Nanobody variants against the ribonuclease VapC

The target is the bacterial ribonuclease VapC: MVLDSSVLVQLIFAEPGHRETLEHILEAEVRVVGAPTLVEVGMVLTSRLGPDNLYLLDELLMRLEARVVPFEASHAHQALSAFRRCGKGRHPAALNFGDCLSYAVAKVAGMPLAYVGDDFAQTDLA

The starting nanobody, numbered sequentially along its chain: QVQLQESGGGLVQAGGSLRLSCTTSGFTSSDYTVSWFRQAPGEEREFVGAIRWNGGRTYYADSVKGRFTISRDNAKNTFYLQMNSLKTEDTAVYYCAAINLDLGEGGLEPYWGQGTQVTVSS

Co-folded model of the target and the binder:
Amino acid sequence: MVLDSSVLVQLIFAEPGHRETLEHILEAEVRVVGAPTLVEVGMVLTSRLGPDNLYLLDELLMRLEARVVPFEASHAHQALSAFRRCGKGRHPAALNFGDCLSYAVAKVAGMPLAYVGDDFAQTDLA
Amino acid sequence: QVQLQESGGGLVQAGGSLRLSCTTSGFTSSDYTVSWFRQAPGEEREFVGAIRWNGGRTYYADSVKGRFTISRDNAKNTFYLQMNSLKTEDTAVYYCAAINLDLGEGGLEPYWGQGTQVTVSS
């Protein structure tokens, strides 16, 4: 199961529904996070808690037993394909930059995507 | 209520050593980290290092790696920052902070201590 940044942010800040999300992702045998997703979450941590708390991302990944997946040219092709189909200003799904990257990691890995909210609800990963 | 109290600050010569303590109370779970931060006048607060209560994993900023060591005494709910080979650049107010890692209970917002002054003279 690929974890989108929305899942990680929900867990970090204990947003509504975080317990159900935690149960859901822990039922999967394998959890992975794309390397660019770490940048997204790190930027959110820096914005919300200051740069001093970036080690918390390492603690979160260890607690979730999540593996980091490198982002390669094959992922870039998938991300651009997703943008052309479902990108902001092009489709009601309105995938942003980070959404396209999480989408690509899930597509290349052949894994389901865990996410919070509706951003992926109108994609083939819903 | 979660409370943290730092102690052990003071004046020390460059090249010297100092040990800070942070005593924690009010946690209902053993799944938390204690972190050390420092802030010099006119500067932003800087991460120094952290230790997990459970398992004792440690993390260090590059600027202190090899010179500072974080340890714990779980029986006393006390965490230590051992500072060796001190430099004038290490002069700051040192804070401990605690973060609950139990994702089922709440978020990762820190609980802060009040700080203790460390002054390194040349």

Every structure and binding outcome described here is predicted by computation, not measured.

Trial 1. Is A50R/R52E, in the nanobody's CDR2, predicted to be harmful or helpful?

Result: Helpful, apparently. Binder A50 lay against target Y55, while R52 formed a salt bridge with target E59 but sat near the like-charged target R63. Now R50 supplies the bridge to E59, although E52 puts a negative charge beside that same glutamate. The gain may come from pairing with E59 from a better position. Both mutations are carried forward in the running best.

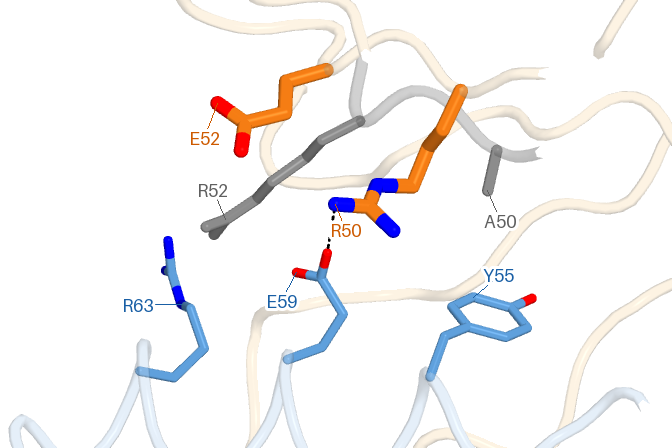
A50R/R52E with target Y55, E59 and R63, showing old side chains in gray, new ones in orange and target residues in blue. The close-ups each come from a single predicted structure, whose polar contacts are dashed; the text counts only contacts that most of the models share.

Trial 2. What does S35W/G107L do to predicted affinity for the target?

Result: Lowers it sharply. Binder S35 in CDR1 only grazed target Y55, and G107 in CDR3 brushed target L11, I12, F13 and A14. The variant cannot be placed reliably on the target. Either site may lack room for a large side chain, but the pair does not show which.

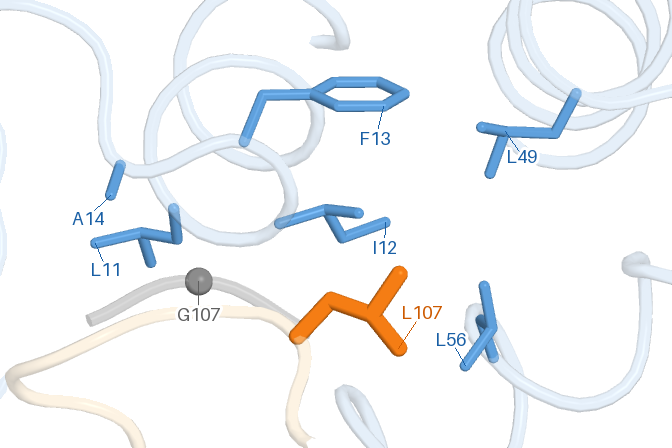
G107L with target L11, I12, F13, A14, L49 and L56.

Trial 3. What is the expected affinity change for the R50A variant?

Result: A large decrease. Alanine cannot reproduce the packing and salt bridge between binder R50 and target E59, and no dependable complex emerges. This reversal isolates half of the first trial: with E52 in the binder, the arginine matters greatly, perhaps because it offsets the neighboring negative charges.

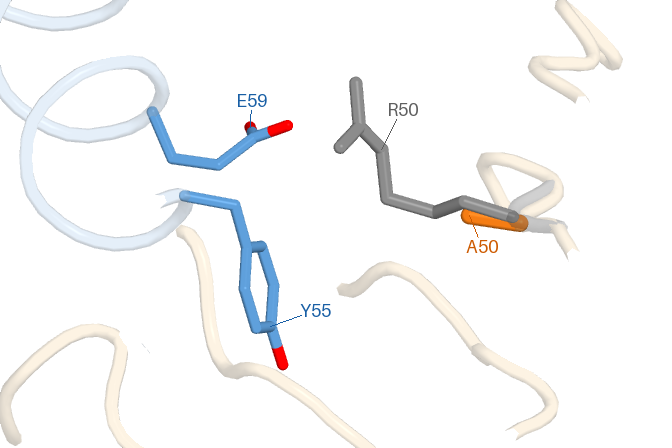
R50A laid onto the earlier design's pose, with target Y55 and E59.

Trial 4. If G106L is made, would you expect a stronger or weaker binder?

Result: Much weaker. Binder G106 in CDR3 made only faint contact with target L11, A14 and H18, and with leucine the binding arrangement is uncertain. Glycine allows tight turns and close approaches, and the loop may depend on either here.

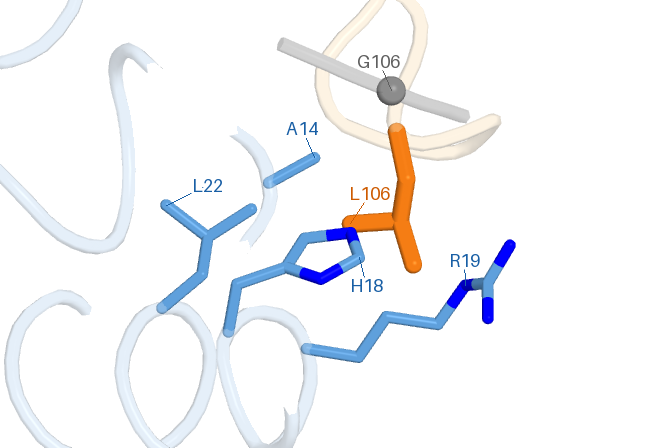
G106L laid onto the earlier design's pose, with target A14, H18, R19 and L22.

Trial 5. Is S35Y likely to harm or help binding?

Result: Harm it, according to the prediction. Where binder S35 hardly reached target Y55, tyrosine rests against Y55 and E59 and hydrogen bonds to the latter. Elsewhere, binder I99 trades contact with target E59 for Y55, and an unfavorable pairing of binder E52 with target E59 gives way to one of binder E44 with target D52. These shifts may outweigh the new contacts, though the cause is unclear.

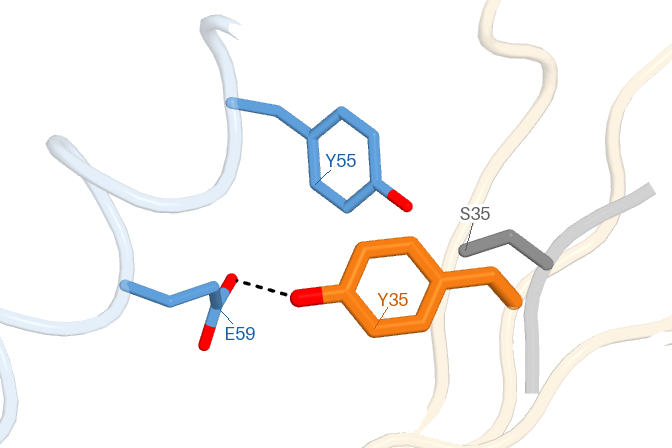
S35Y with target Y55 and E59.

Trial 6. What does L103W do to modelled affinity?

Result: Lowers it greatly. Binder L103 in CDR3 nestled among target L22, L60, R63 and L64, a largely hydrophobic patch formed by helices. The tryptophan variant finds no convincing fit. Its ring is also hydrophobic, so size or shape is the likelier problem.

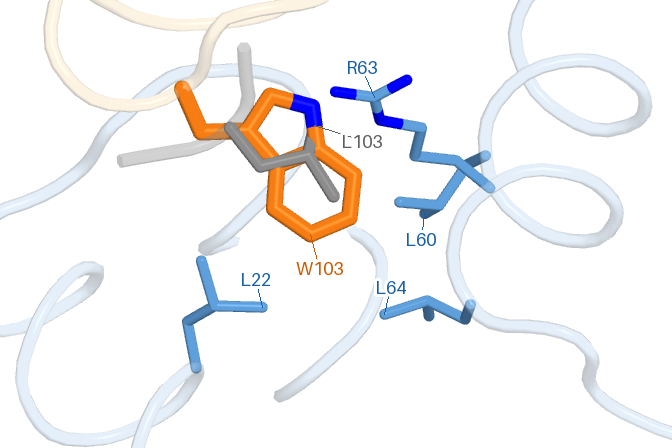
L103W with target L22, L60, R63 and L64.

Trial 7. What change in affinity is expected from T33I/R50A?

Result: A large decrease. Binder T33 in CDR1 only skimmed target E59, while R50 held it in a salt bridge. The double mutant has no trustworthy placement. R50A was already very damaging alone, so this says little about isoleucine at position 33, except that it offers no rescue.

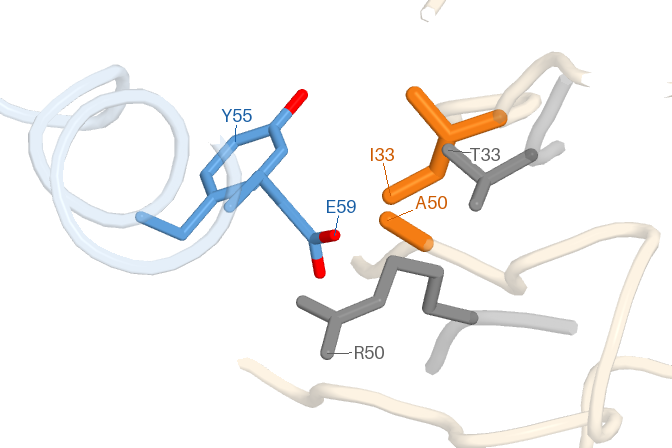
T33I/R50A with target Y55 and E59.

Trial 8. With E105A/L108V in CDR3, is the predicted binding stronger or weaker?

Result: Far weaker. Binder E105 had just a glancing contact with target R19. Binder L108 did more, lying against target I12 and L60 and sharing a backbone hydrogen bond with I12. The variant's position on the target is unresolved. The shorter, beta-branched valine may fill this site poorly, but its effect cannot be separated from that of E105A.

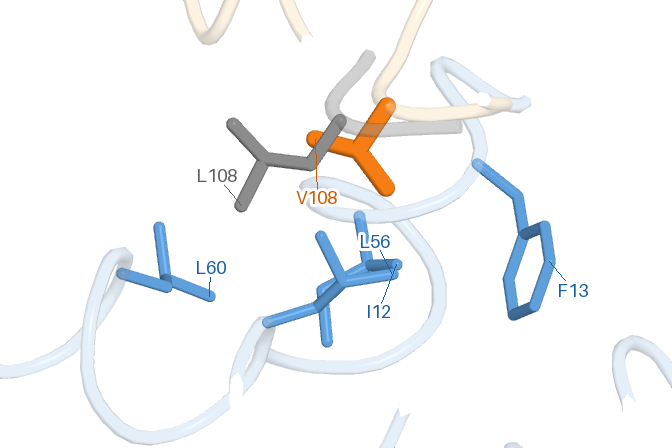
L108V with target I12, F13, L56 and L60.

Trial 9. Is P110Q computed to be harmful or helpful?

Result: Very harmful, it appears. Binder P110 in CDR3 sat against target L56, and the glutamine variant yields no reliable complex. Proline offers a compact nonpolar ring and restrains the backbone. A flexible, polar side chain gives up both, and either loss could matter.

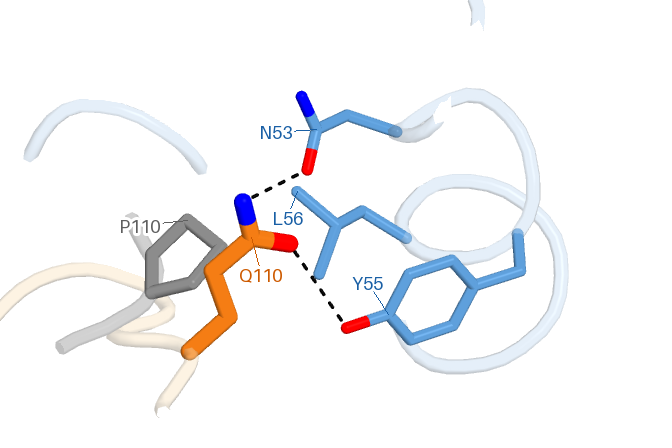
P110Q with target N53, Y55 and L56.

Trial 10. What does E52T do to predicted affinity for VapC?

Result: Raises it. Binder E52 held a negative charge near target E59, whereas the small, neutral threonine merely brushes it. Binder R50 loses its salt bridge with E59 and settles against target Y55, which binder F37 leaves, and binder L108 gains contact with target L56. Relief of charge repulsion is a plausible reason for improvement despite the lost bridge. E52T joins the running best.

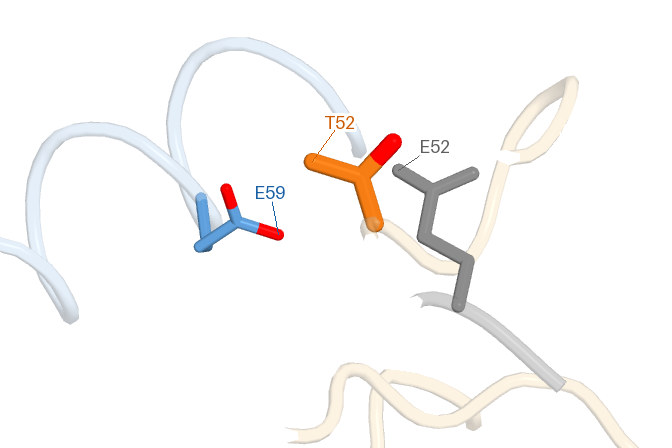
E52T with target E59.

Trial 11. What is the expected affinity change for L101Q?

Result: A steep decrease. Binder L101 in CDR3 lay along target E59 and R63. Glutamine keeps the backbone hydrogen bond to R63 but loses that packing. The salt bridge from binder D31 to R63 also goes, as do the contacts from binder T33 to E59. New backbone hydrogen bonds, from binder N100 to target R63 and binder G104 to target H18, do not compensate. Leucine probably suits this site because even charged side chains have nonpolar stems to cover.

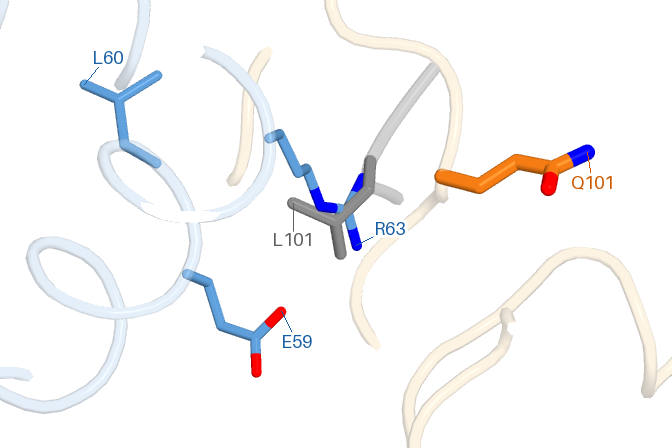
L101Q with target E59, L60 and R63.

Trial 12. If W53R is made, should we predict a stronger or weaker binder?

Result: Much weaker. Binder W53 in CDR2 leaned on target R63, but arginine makes no lasting contact with the target, and binder T33 loses its hydrogen bond and packing with target E59. An aromatic ring is a good partner for arginine, while another positive charge is probably repelled.

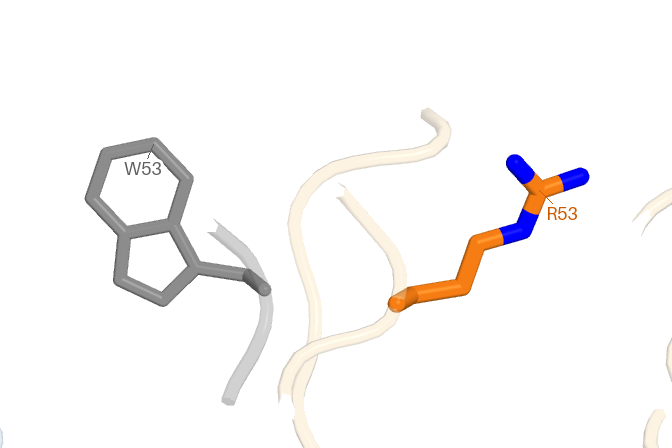
W53R with the old binder laid onto the new pose and no target residue near enough to draw.

Trial 13. Is P110R harmful or helpful in the prediction?

Result: Severely harmful, apparently. Arginine replaces the binder proline that met target L56, and no credible binding arrangement is found. Glutamine fared similarly, which suggests that the trouble lies in exchanging proline for a long polar side chain, charged or not.

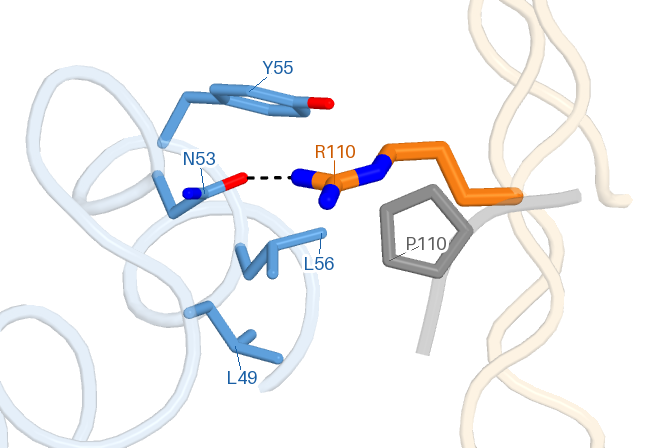
P110R with target L49, N53, Y55 and L56.

Trial 14. What does G104Q do to computed affinity?

Result: Raises it. Binder G104 in CDR3 made a backbone hydrogen bond to target R19. Glutamine preserves that bond and adds side-chain contact with target L22, with no other contact changes. The benefit likely comes from covering more of this helix, next to binder L103. G104Q is carried into the running best.

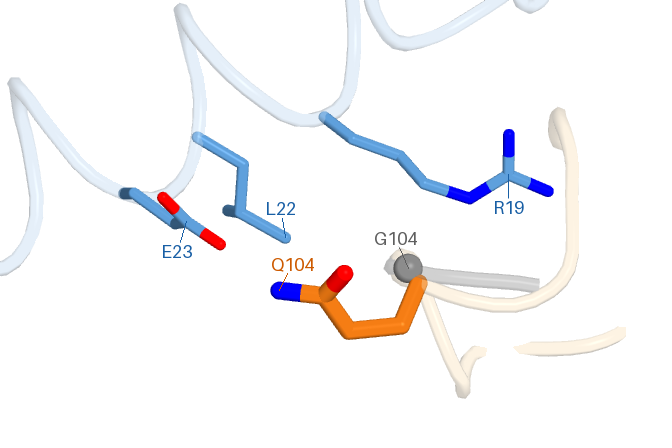
G104Q with target R19, L22 and E23.

Trial 15. What affinity change is expected for T33N/S35L in CDR1?

Result: A decrease. Binder N33 keeps the hydrogen bond to target E59 but loses threonine's packing, while L35 reaches target Y55 and E59 more fully than serine did. Binder R50 leaves Y55 and regains its bridge to E59, and binder F37 moves from target D52 to Y55. Binder W53 also loses target R63, and binder E44 approaches the like-charged target D52. That last pairing appeared with S35Y too, hinting that bulk at position 35 shifts the interface, but neither mutation is tested alone.

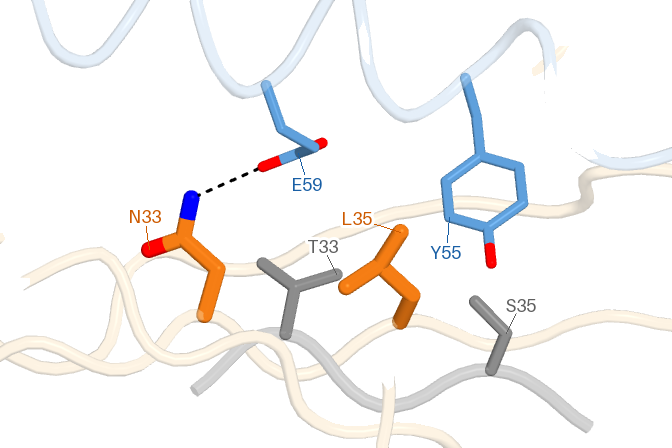
T33N/S35L with target Y55 and E59.

Trial 16. Would you expect I99V/L108Q to give a stronger or weaker binder?

Result: Far weaker. In CDR3, binder I99 contacted target Y55, L56 and E59, while L108 covered target I12, L56 and L60. The variant cannot be positioned with any certainty. Shortening one side chain and making the other polar plausibly erodes the hydrophobic contact around L56, though the share due to each is unknown.

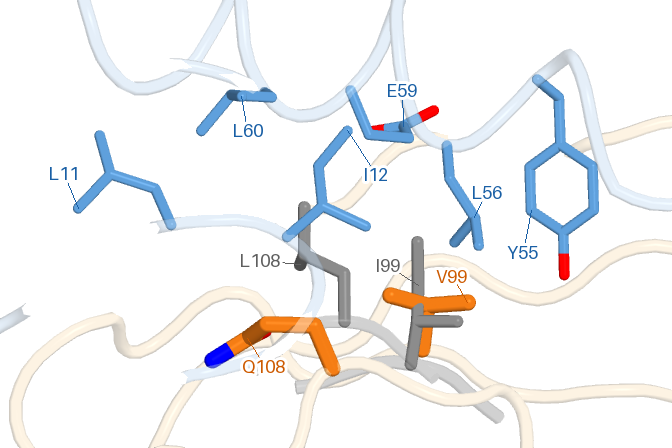
I99V/L108Q with target L11, I12, Y55, L56, E59 and L60.

Trial 17. Is G107I predicted to harm or help?

Result: Harm, by a wide margin. Binder G107 lightly touched target L11, I12 and A14, and isoleucine presses against target I12 and L56. Farther away, binder T33 switches from target E59 to Y55, binder R57 gains a salt bridge with E59, and binder W53 loses target R63. The added bulk seems to gain local contact at the price of displacing other loops, which would also fit the earlier variant containing G107L.

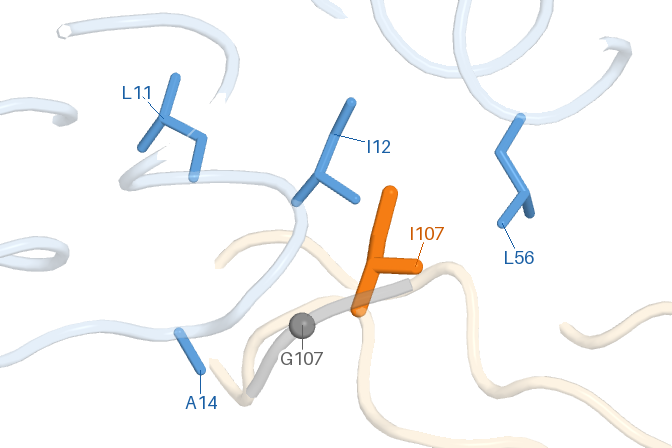
G107I with target L11, I12, A14 and L56.

The best design overall carries A50R/R52T/G104Q relative to the start. It ranks far above the starting nanobody in predicted binding, and its interface is modelled with moderate confidence.

Its sequence is: QVQLQESGGGLVQAGGSLRLSCTTSGFTSSDYTVSWFRQAPGEEREFVGRITWNGGRTYYADSVKGRFTISRDNAKNTFYLQMNSLKTEDTAVYYCAAINLDLQEGGLEPYWGQGTQVTVSS

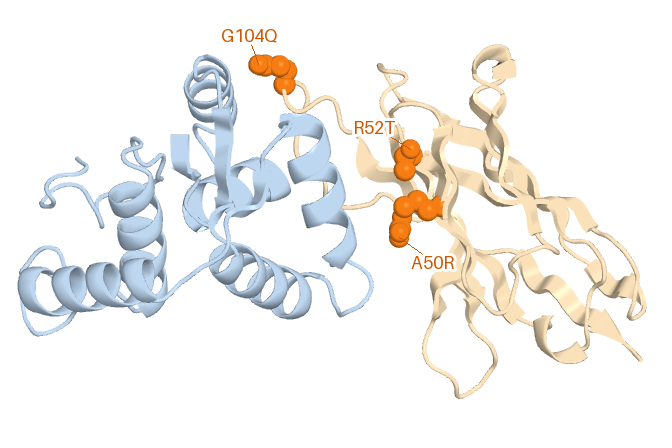
The whole final complex, with the target in pale blue, the binder in pale orange and side chains that differ from the start as orange spheres.

Against this target, the predictions favor a CDR3 that lays well-sized nonpolar side chains on the helices. Binder L103 fits among target L22, L60 and L64, binder L108 covers target I12, L56 and L60, and binder I99 and P110 also meet L56. The evidence for I99 and L108 comes only from paired mutations. Backbone hydrogen bonds to target I12, R19 and R63 support the loop, and glutamine at binder position 104 extends its reach over target L22.

Around target E59 and R63, the predictions favor packing along with compatible charge. Binder L101 lies along both, T33 hydrogen bonds to E59, and W53 and D31 offer R63 an aromatic ring and a salt bridge. Arginine is preferred to alanine at binder position 50, where it ends up against target Y55, and a small neutral threonine is preferred to glutamate at position 52.

The predictions disfavor like charges beside target E59 or R63, long polar replacements for binder L101 or P110, and tryptophan in place of L103. They also favor keeping binder S35, G106 and G107 small: every variant with a bulky residue at one of these positions ranks lower, even when it makes new contacts.